Nanobody variants against a fimbrial operon regulator

The target was a fimbrial operon regulator from Morganellaceae.

Target sequence: MIKYNVNEEFVRASQRVNDINKLIGFFLKDIRKSNNLTGEEIAKKLDISQQQWSRYERGVNKLSLDKLLVILLILDVSPHEVLDYLFDYIATEVKKENALDAMIFT

Starting nanobody, numbered sequentially along its chain: QVQLVESGGGVVQPGRSLRLSCAASGFIFSLNRMGWYRQAPGKQRELVASISAPGGEANYADSVKGRFTISRDNSKNTMYLQMNSLKPEDTAVYYCAKLRFSGWGFVVDYWGQGTQVTVSS

Folding the sequences together gives this model.
Amino acid sequence: MIKYNVNEEFVRASQRVNDINKLIGFFLKDIRKSNNLTGEEIAKKLDISQQQWSRYERGVNKLSLDKLLVILLILDVSPHEVLDYLFDYIATEVKKENALDAMIFT
Amino acid sequence: QVQLVESGGGVVQPGRSLRLSCAASGFIFSLNRMGWYRQAPGKQRELVASISAPGGEANYADSVKGRFTISRDNSKNTMYLQMNSLKPEDTAVYYCAKLRFSGWGFVVDYWGQGTQVTVSS
Repeated sequence: MIKYNVNEEFVRASQRVNDINKLIGFFLKDIRKSNNLTGEEIAKKLDISQQQWSRYERGVNKLSLDKLLVILLILDVSPHEVLDYLFDYIATEVKKENALDAMIFT
Repeated sequence: QVQLVESGGGVVQPGRSLRLSCAASGFIFSLNRMGWYRQAPGKQRELVASISAPGGEANYADSVKGRFTISRDNSKNTMYLQMNSLKPEDTAVYYCAKLRFSGWGFVVDYWGQGTQVTVSS
């Protein structure tokens, strides 16, 4: 079992908003690919432009919680998978930040 | 249906190498933390190594650091364990595991069937 401390190190990791947008983008790309969908096809399912979808996948545009939930419902993806992915990132970043040199360079 | 199928186990002499593979199906492999566990006779199952989904970062038990390397190939839905400089103490059944978040830590969600590794002269 891998465990971590929630306090200051989690707060620092969560303050990297752009990193989280990019992580959600990678998550979206993988669920699209697992459903054998092109960017155009998933954009059509969501009634958005292909360019808007591409911006979500690249983490350039912020994805609101309500839009994320609609995407998960349309693609039949469990919200647990999003949480596992995000907390895996946080756990990995907490481990790196316990190394003194890594904290100095962030 | 989640399936985890290990392969690559066998009988080898001390100092030799083996490479284990775990073929995964029934879930989005690239989004999930994965791990290798082992169980020696009469002992509890223990974590050998784990690999994160974001960034592919590895963690190792102290007993295998420097000798074992965990890796993943998300395009093939496969995780690997390269085991170098094998010792008789590494003799165990090795299990592939899919992990999930539970509260403040990761726990095993699904186990593979296991593959036997025996290191003996």

Every structure and binding effect described here was predicted by computation, not measured.

The first candidate combined I28T, R33Y and F106R. Binder Ile28 had touched target Ser34, Arg33 had bonded to target Asp88 and Thr92, and Phe106 had met target Ile2 and Asp88. Predicted binding was greatly reduced, and no reliable pose emerged. Losing the arginine's salt bridge to Asp88 was one plausible cause.

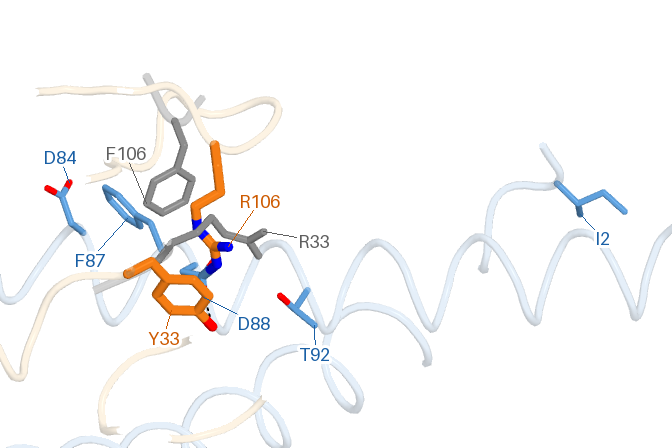
F106R and R33Y near target Ile2, Asp88 and Thr92, with old side chains gray, new ones orange and target residues blue. Throughout, dashed lines are the polar contacts of just the one model drawn; the description keeps to bonds found in a majority of the models.

Next came S52N, F101Y and W104Y. Binder Ser52 had grazed target Asp88 and Thr92, Phe101 had rested on target Asp84 and Phe87, and Trp104 on target Val6. This set sharply reduced predicted binding, leaving the complex too uncertain to show why.

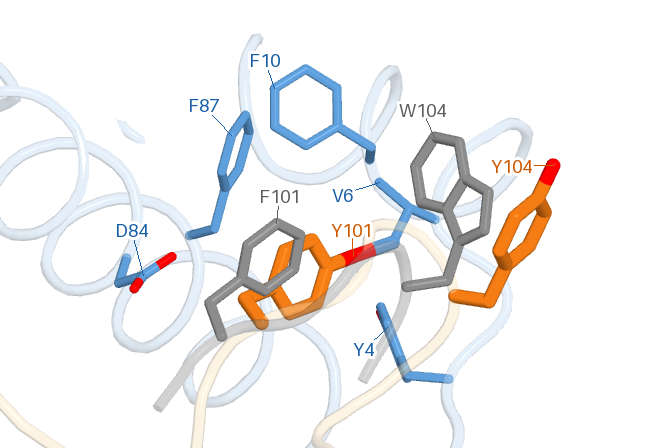
F101Y and W104Y with target Val6, Asp84 and Phe87.

G55T replaced a CDR2 glycine that had no lasting target contact. Predicted binding was greatly improved, and this candidate became the current lead. Thr55 lay against target Tyr89 and Thr92, while binder Ser52 gained a hydrogen bond to target Asp88. The small branched side chain probably covered surface that glycine left bare, and may have steadied the loop.

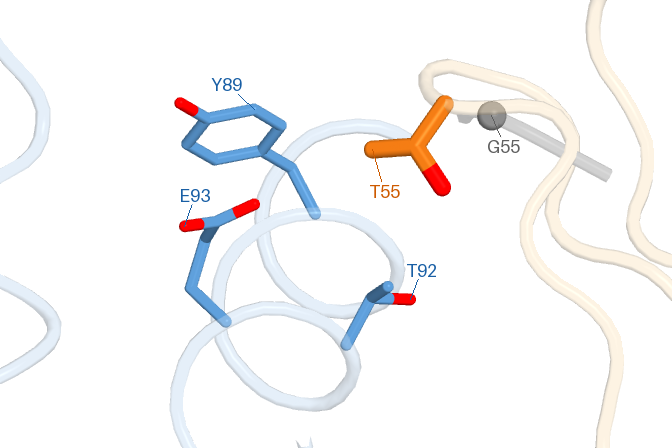
G55T beside target Tyr89, Thr92 and Glu93.

F101W enlarged a CDR3 ring that touched target Tyr4, Asp84 and Phe87. Predicted binding was essentially unchanged, so the lead stood. Tryptophan kept the Phe87 contact and the backbone hydrogen bond to Asp84 but lost Tyr4, suggesting that either ring could serve.

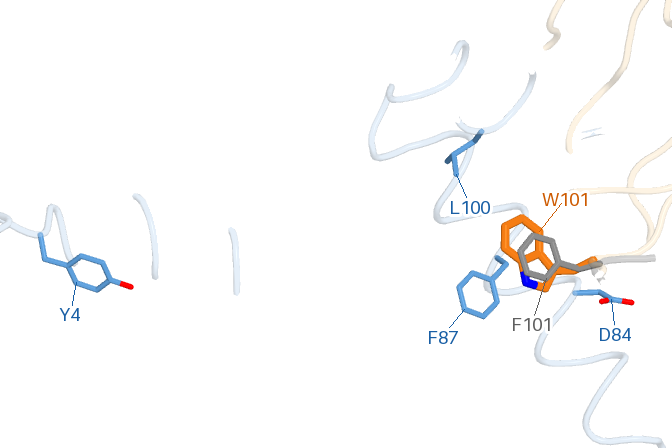
F101W among target Tyr4, Asp84 and Phe87.

In CDR1, L31I altered a leucine lying against target Phe27, Asp30 and Tyr85. With predicted binding about the same, it was not retained. Isoleucine traded Asp30 for target Glu81 and kept both aromatic neighbors, apparently an even exchange.

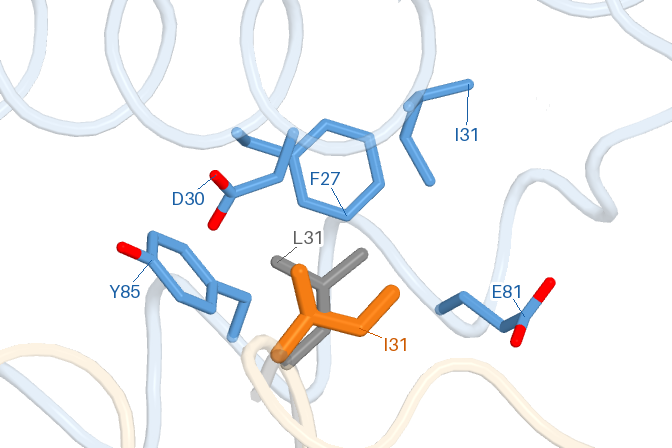
L31I with target Phe27, Asp30, Glu81 and Tyr85.

Another candidate carried T55G, E57D and G105S. Binder Thr55 had covered target Tyr89 and Thr92, Glu57 had paired with target Lys96, and Gly105 had brushed target Tyr4 and Ile104. Predicted binding was reduced. Asp57 paired with target Lys95 instead, Ser105 reached target Lys3, and Gly55 held no contact. Given the effect of G55T alone, its reversal was the likeliest cause.

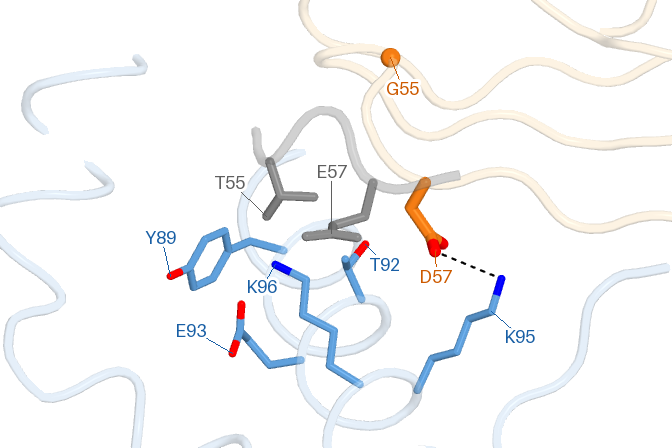
E57D and T55G near target Tyr89, Thr92, Lys95 and Lys96.

S50Y, F106H and V108S changed three binder residues along the target's C-terminal segment. Ser50 had touched target Phe105, while Phe106 and Val108 had made backbone hydrogen bonds to target Thr106. The phenylalanine also lay against target Asp88, Ala91 and Met103. Together they reduced predicted binding. The binder shifted, His106 and Ser108 lost their hold, and Tyr50 only skimmed target Lys95. Replacing two hydrophobic side chains with polar ones may have loosened CDR3.

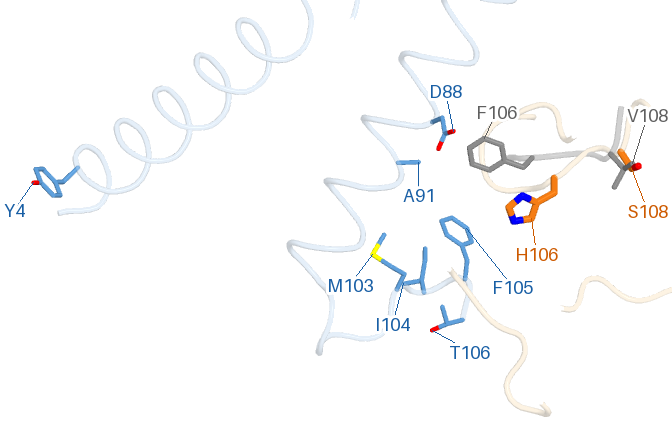
F106H and V108S with target Asp88, Ala91, Met103 and Thr106.

I28D, F101P and G105R followed. Binder Ile28 had contacted target Ile31 and Ser34, Phe101 had bonded through its backbone to target Asp84, and Gly105 had made only glancing contacts. Predicted binding was severely reduced, with no dependable placement of the binder. A charge beside a hydrophobic residue, proline's restricted backbone or arginine's bulk could each have contributed.

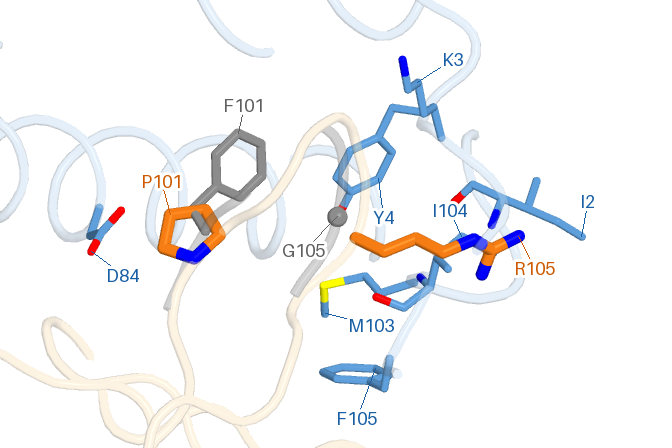
F101P and G105R, laid onto the earlier design's pose, near target Tyr4, Asp84 and Ile104.

N59G removed a side chain that hydrogen-bonded to target Lys95 and touched target Phe105. Predicted binding was effectively unchanged, and the lead was kept. Glycine replaced neither contact, which implied that the asparagine had contributed little.

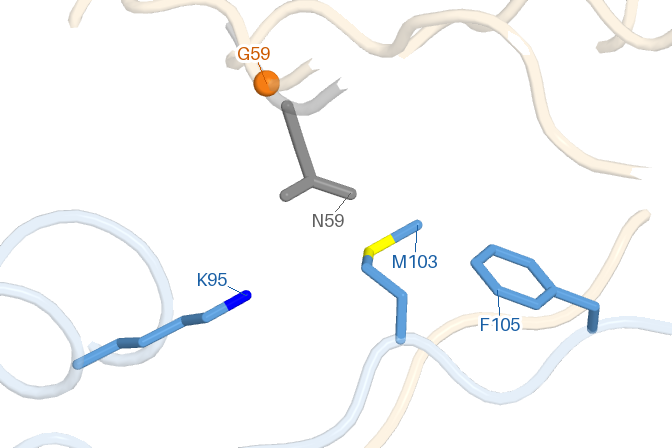
N59G near target Lys95 and Phe105.

A53K, P54I and T55H rewrote a CDR2 stretch that lay across target Tyr85, Asp88, Tyr89 and Thr92, with the Ala53 backbone bonded to Asp88. A large reduction in predicted binding followed, and no trustworthy pose remained. Three larger side chains probably could not fit so close to the helix, and losing proline may have reshaped the turn.

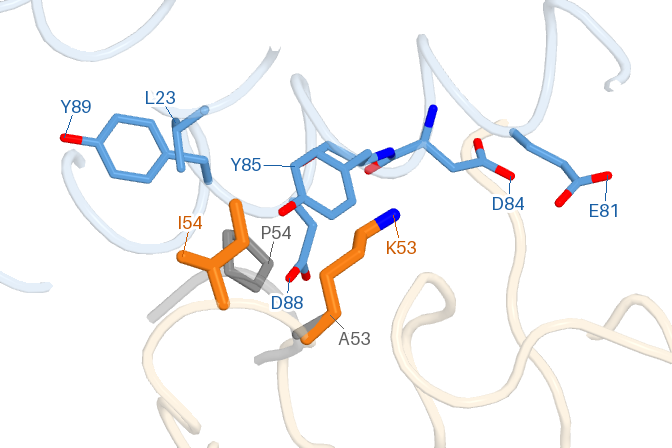
P54I and A53K with target Tyr85, Asp88 and Tyr89.

R33N, F101L and G103S were tried together. Binder Arg33 had engaged target Asp88 and Thr92, Phe101 had met target Tyr4, Asp84 and Phe87, and Gly103 had grazed target Lys3. Predicted binding was greatly reduced. No new contacts could be assigned with confidence, but the missing positive charge and aromatic ring were both reasonable suspects.

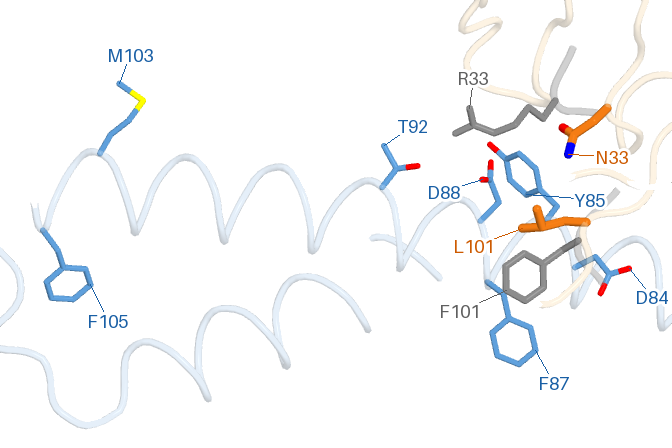
F101L and R33N near target Asp84, Phe87, Asp88 and Thr92.

The next candidate bore S52R, T55Y and V108Y. Binder Ser52 had bonded to target Asp88, Thr55 had rested on target Tyr89 and Thr92, and Val108 had paired backbones with target Thr106. These substitutions strongly reduced predicted binding. In a displaced pose, Arg52 touched target Thr92, Tyr55 moved to target Phe26, and Tyr108 found no steady partner. Crowding in CDR2 may have pushed the binder aside.

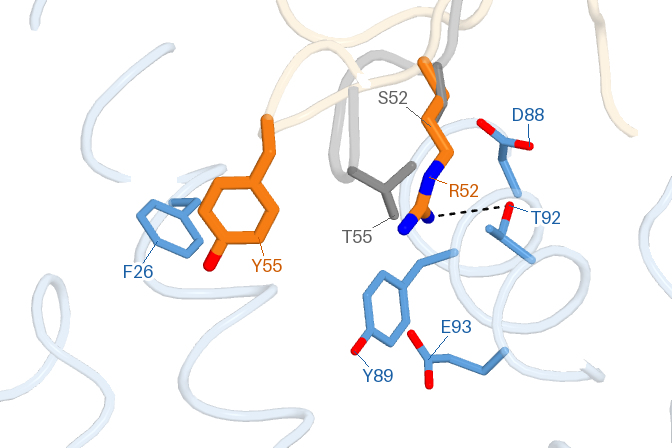
S52R and T55Y with target Phe26, Asp88, Tyr89 and Thr92.

L31I, E57D and W104V spanned all three binding loops. Binder Leu31 had touched target Phe27, Asp30 and Tyr85, Glu57 had paired with target Lys96, and Trp104 had engaged target Tyr4, Val6 and Phe87. Predicted binding was improved, making this the current lead. The new isoleucine added target Ile31 and Glu81, Asp57 kept the salt bridge despite nearing the like charge of target Glu93, and Val104 merely brushed target Met103. The contacts did not clearly explain the gain, and L31I alone had been neutral.

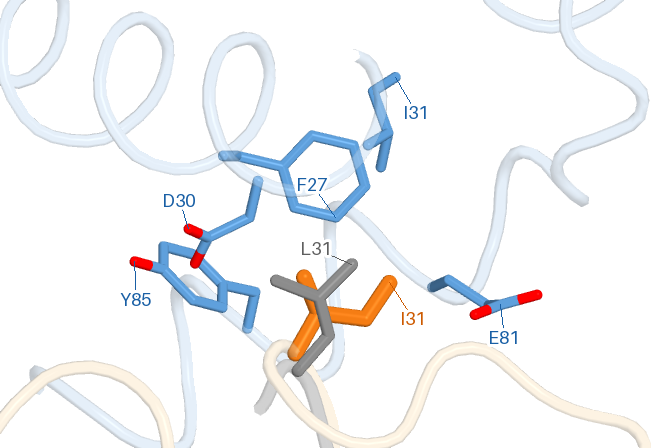
L31I among target Phe27, Asp30, Ile31, Glu81 and Tyr85.

G105V added a side chain where the binder had scarcely reached target Met103. It left predicted binding about unchanged and was not carried forward. Valine made no persistent contact, so it presumably offered the interface little.

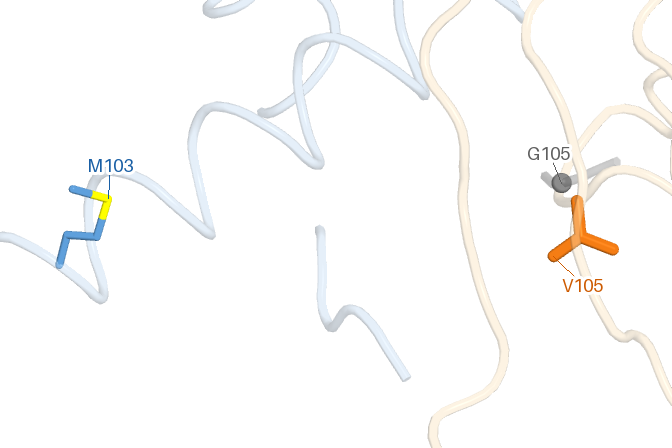
G105V near target Met103.

R33K, S52N and F101L came next. Binder Arg33 and Ser52 had each bonded to target Asp88 and Thr92, and Phe101 had engaged target Asp84 and Phe87. Predicted binding was sharply reduced. As the pose moved, Lys33 kept the salt bridge but lost Thr92, Asn52 lost the hydrogen bond to Asp88, and Leu101 retained only Phe87. Similar chemistry apparently could not replace the original shapes, although no substitution was isolated.

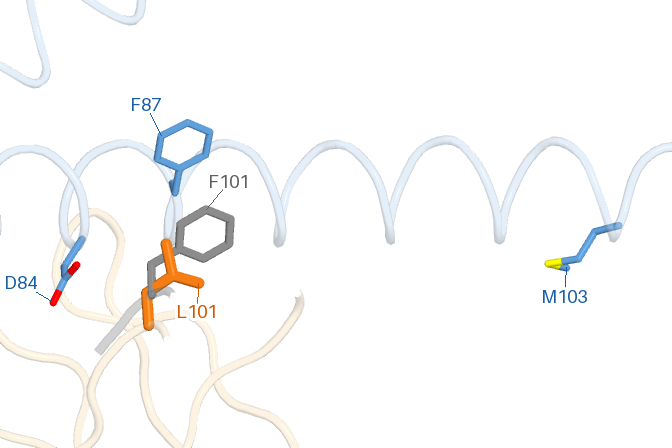
F101L beside target Asp84 and Phe87.

V104Y put a ring at a CDR3 position that only skimmed target Met103. Predicted binding was practically unchanged, and valine stayed. Tyrosine found no regular partner, consistent with a peripheral position in this lead.

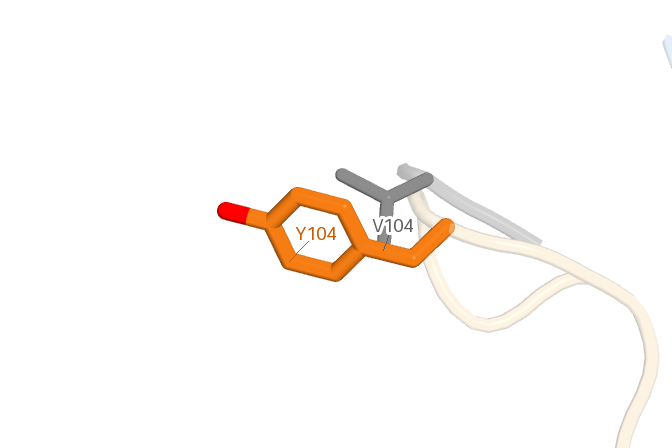
V104Y, with no target residue close enough to be drawn.

N59D, R100K and F101W were then combined. In the current lead, Asn59 had no stable contact, Arg100 grazed target Asp84, and Phe101 lay on target Asp84 and Phe87. Predicted binding was improved, and all three were kept. Asp59 formed a salt bridge with target Lys95, Lys100 remained marginal, and Trp101 extended to target Ala91. Binder Ser30 also regained a hydrogen bond to target Asp30. Since F101W had been neutral in an earlier lead, the new charge pair was a plausible contributor, but it was never tested alone.

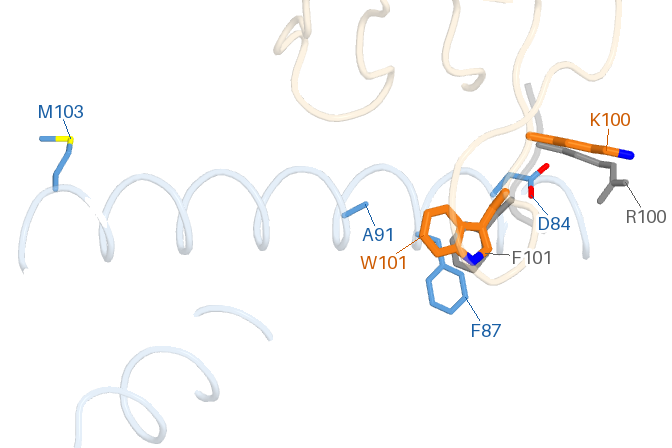
F101W and R100K near target Asp84, Phe87 and Ala91.

That candidate was the best overall. It differed from the start by L31I, G55T, E57D, N59D, R100K, F101W and W104V, and had greatly improved predicted binding and a confidently modelled interface.

Final nanobody: QVQLVESGGGVVQPGRSLRLSCAASGFIFSINRMGWYRQAPGKQRELVASISAPTGDADYADSVKGRFTISRDNSKNTMYLQMNSLKPEDTAVYYCAKLKWSGVGFVVDYWGQGTQVTVSS

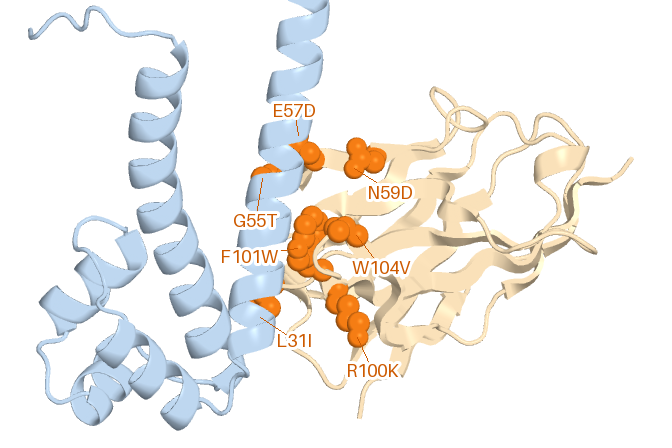
The whole final complex, with the target pale blue, the binder pale orange and side chains that differ from the start as orange spheres.

The predictions favored a binder fitted closely to the target's helical surface from Glu81 to Lys96. At its center, target Asp88 took a salt bridge from binder Arg33 and hydrogen bonds from Ser52 and the Ala53 backbone. Compact residues at binder positions 52 to 55 suited this surface, with threonine at 55 the only substitution to improve predicted binding alone. The models also favored leucine or isoleucine at binder position 31 against target Phe27 and Tyr85, and phenylalanine or tryptophan at 101 against target Phe87. Acidic residues at binder positions 57 and 59 complemented target Lys96 and Lys95, while positions 104 and 105 tolerated some variation.

The predictions disfavored bulky residues at binder positions 52 to 55, replacement of Arg33, loss of the ring at 101, and polar replacements for Ile28 or Phe106. Each of these cautions rested on combined substitutions, so their individual costs remained uncertain.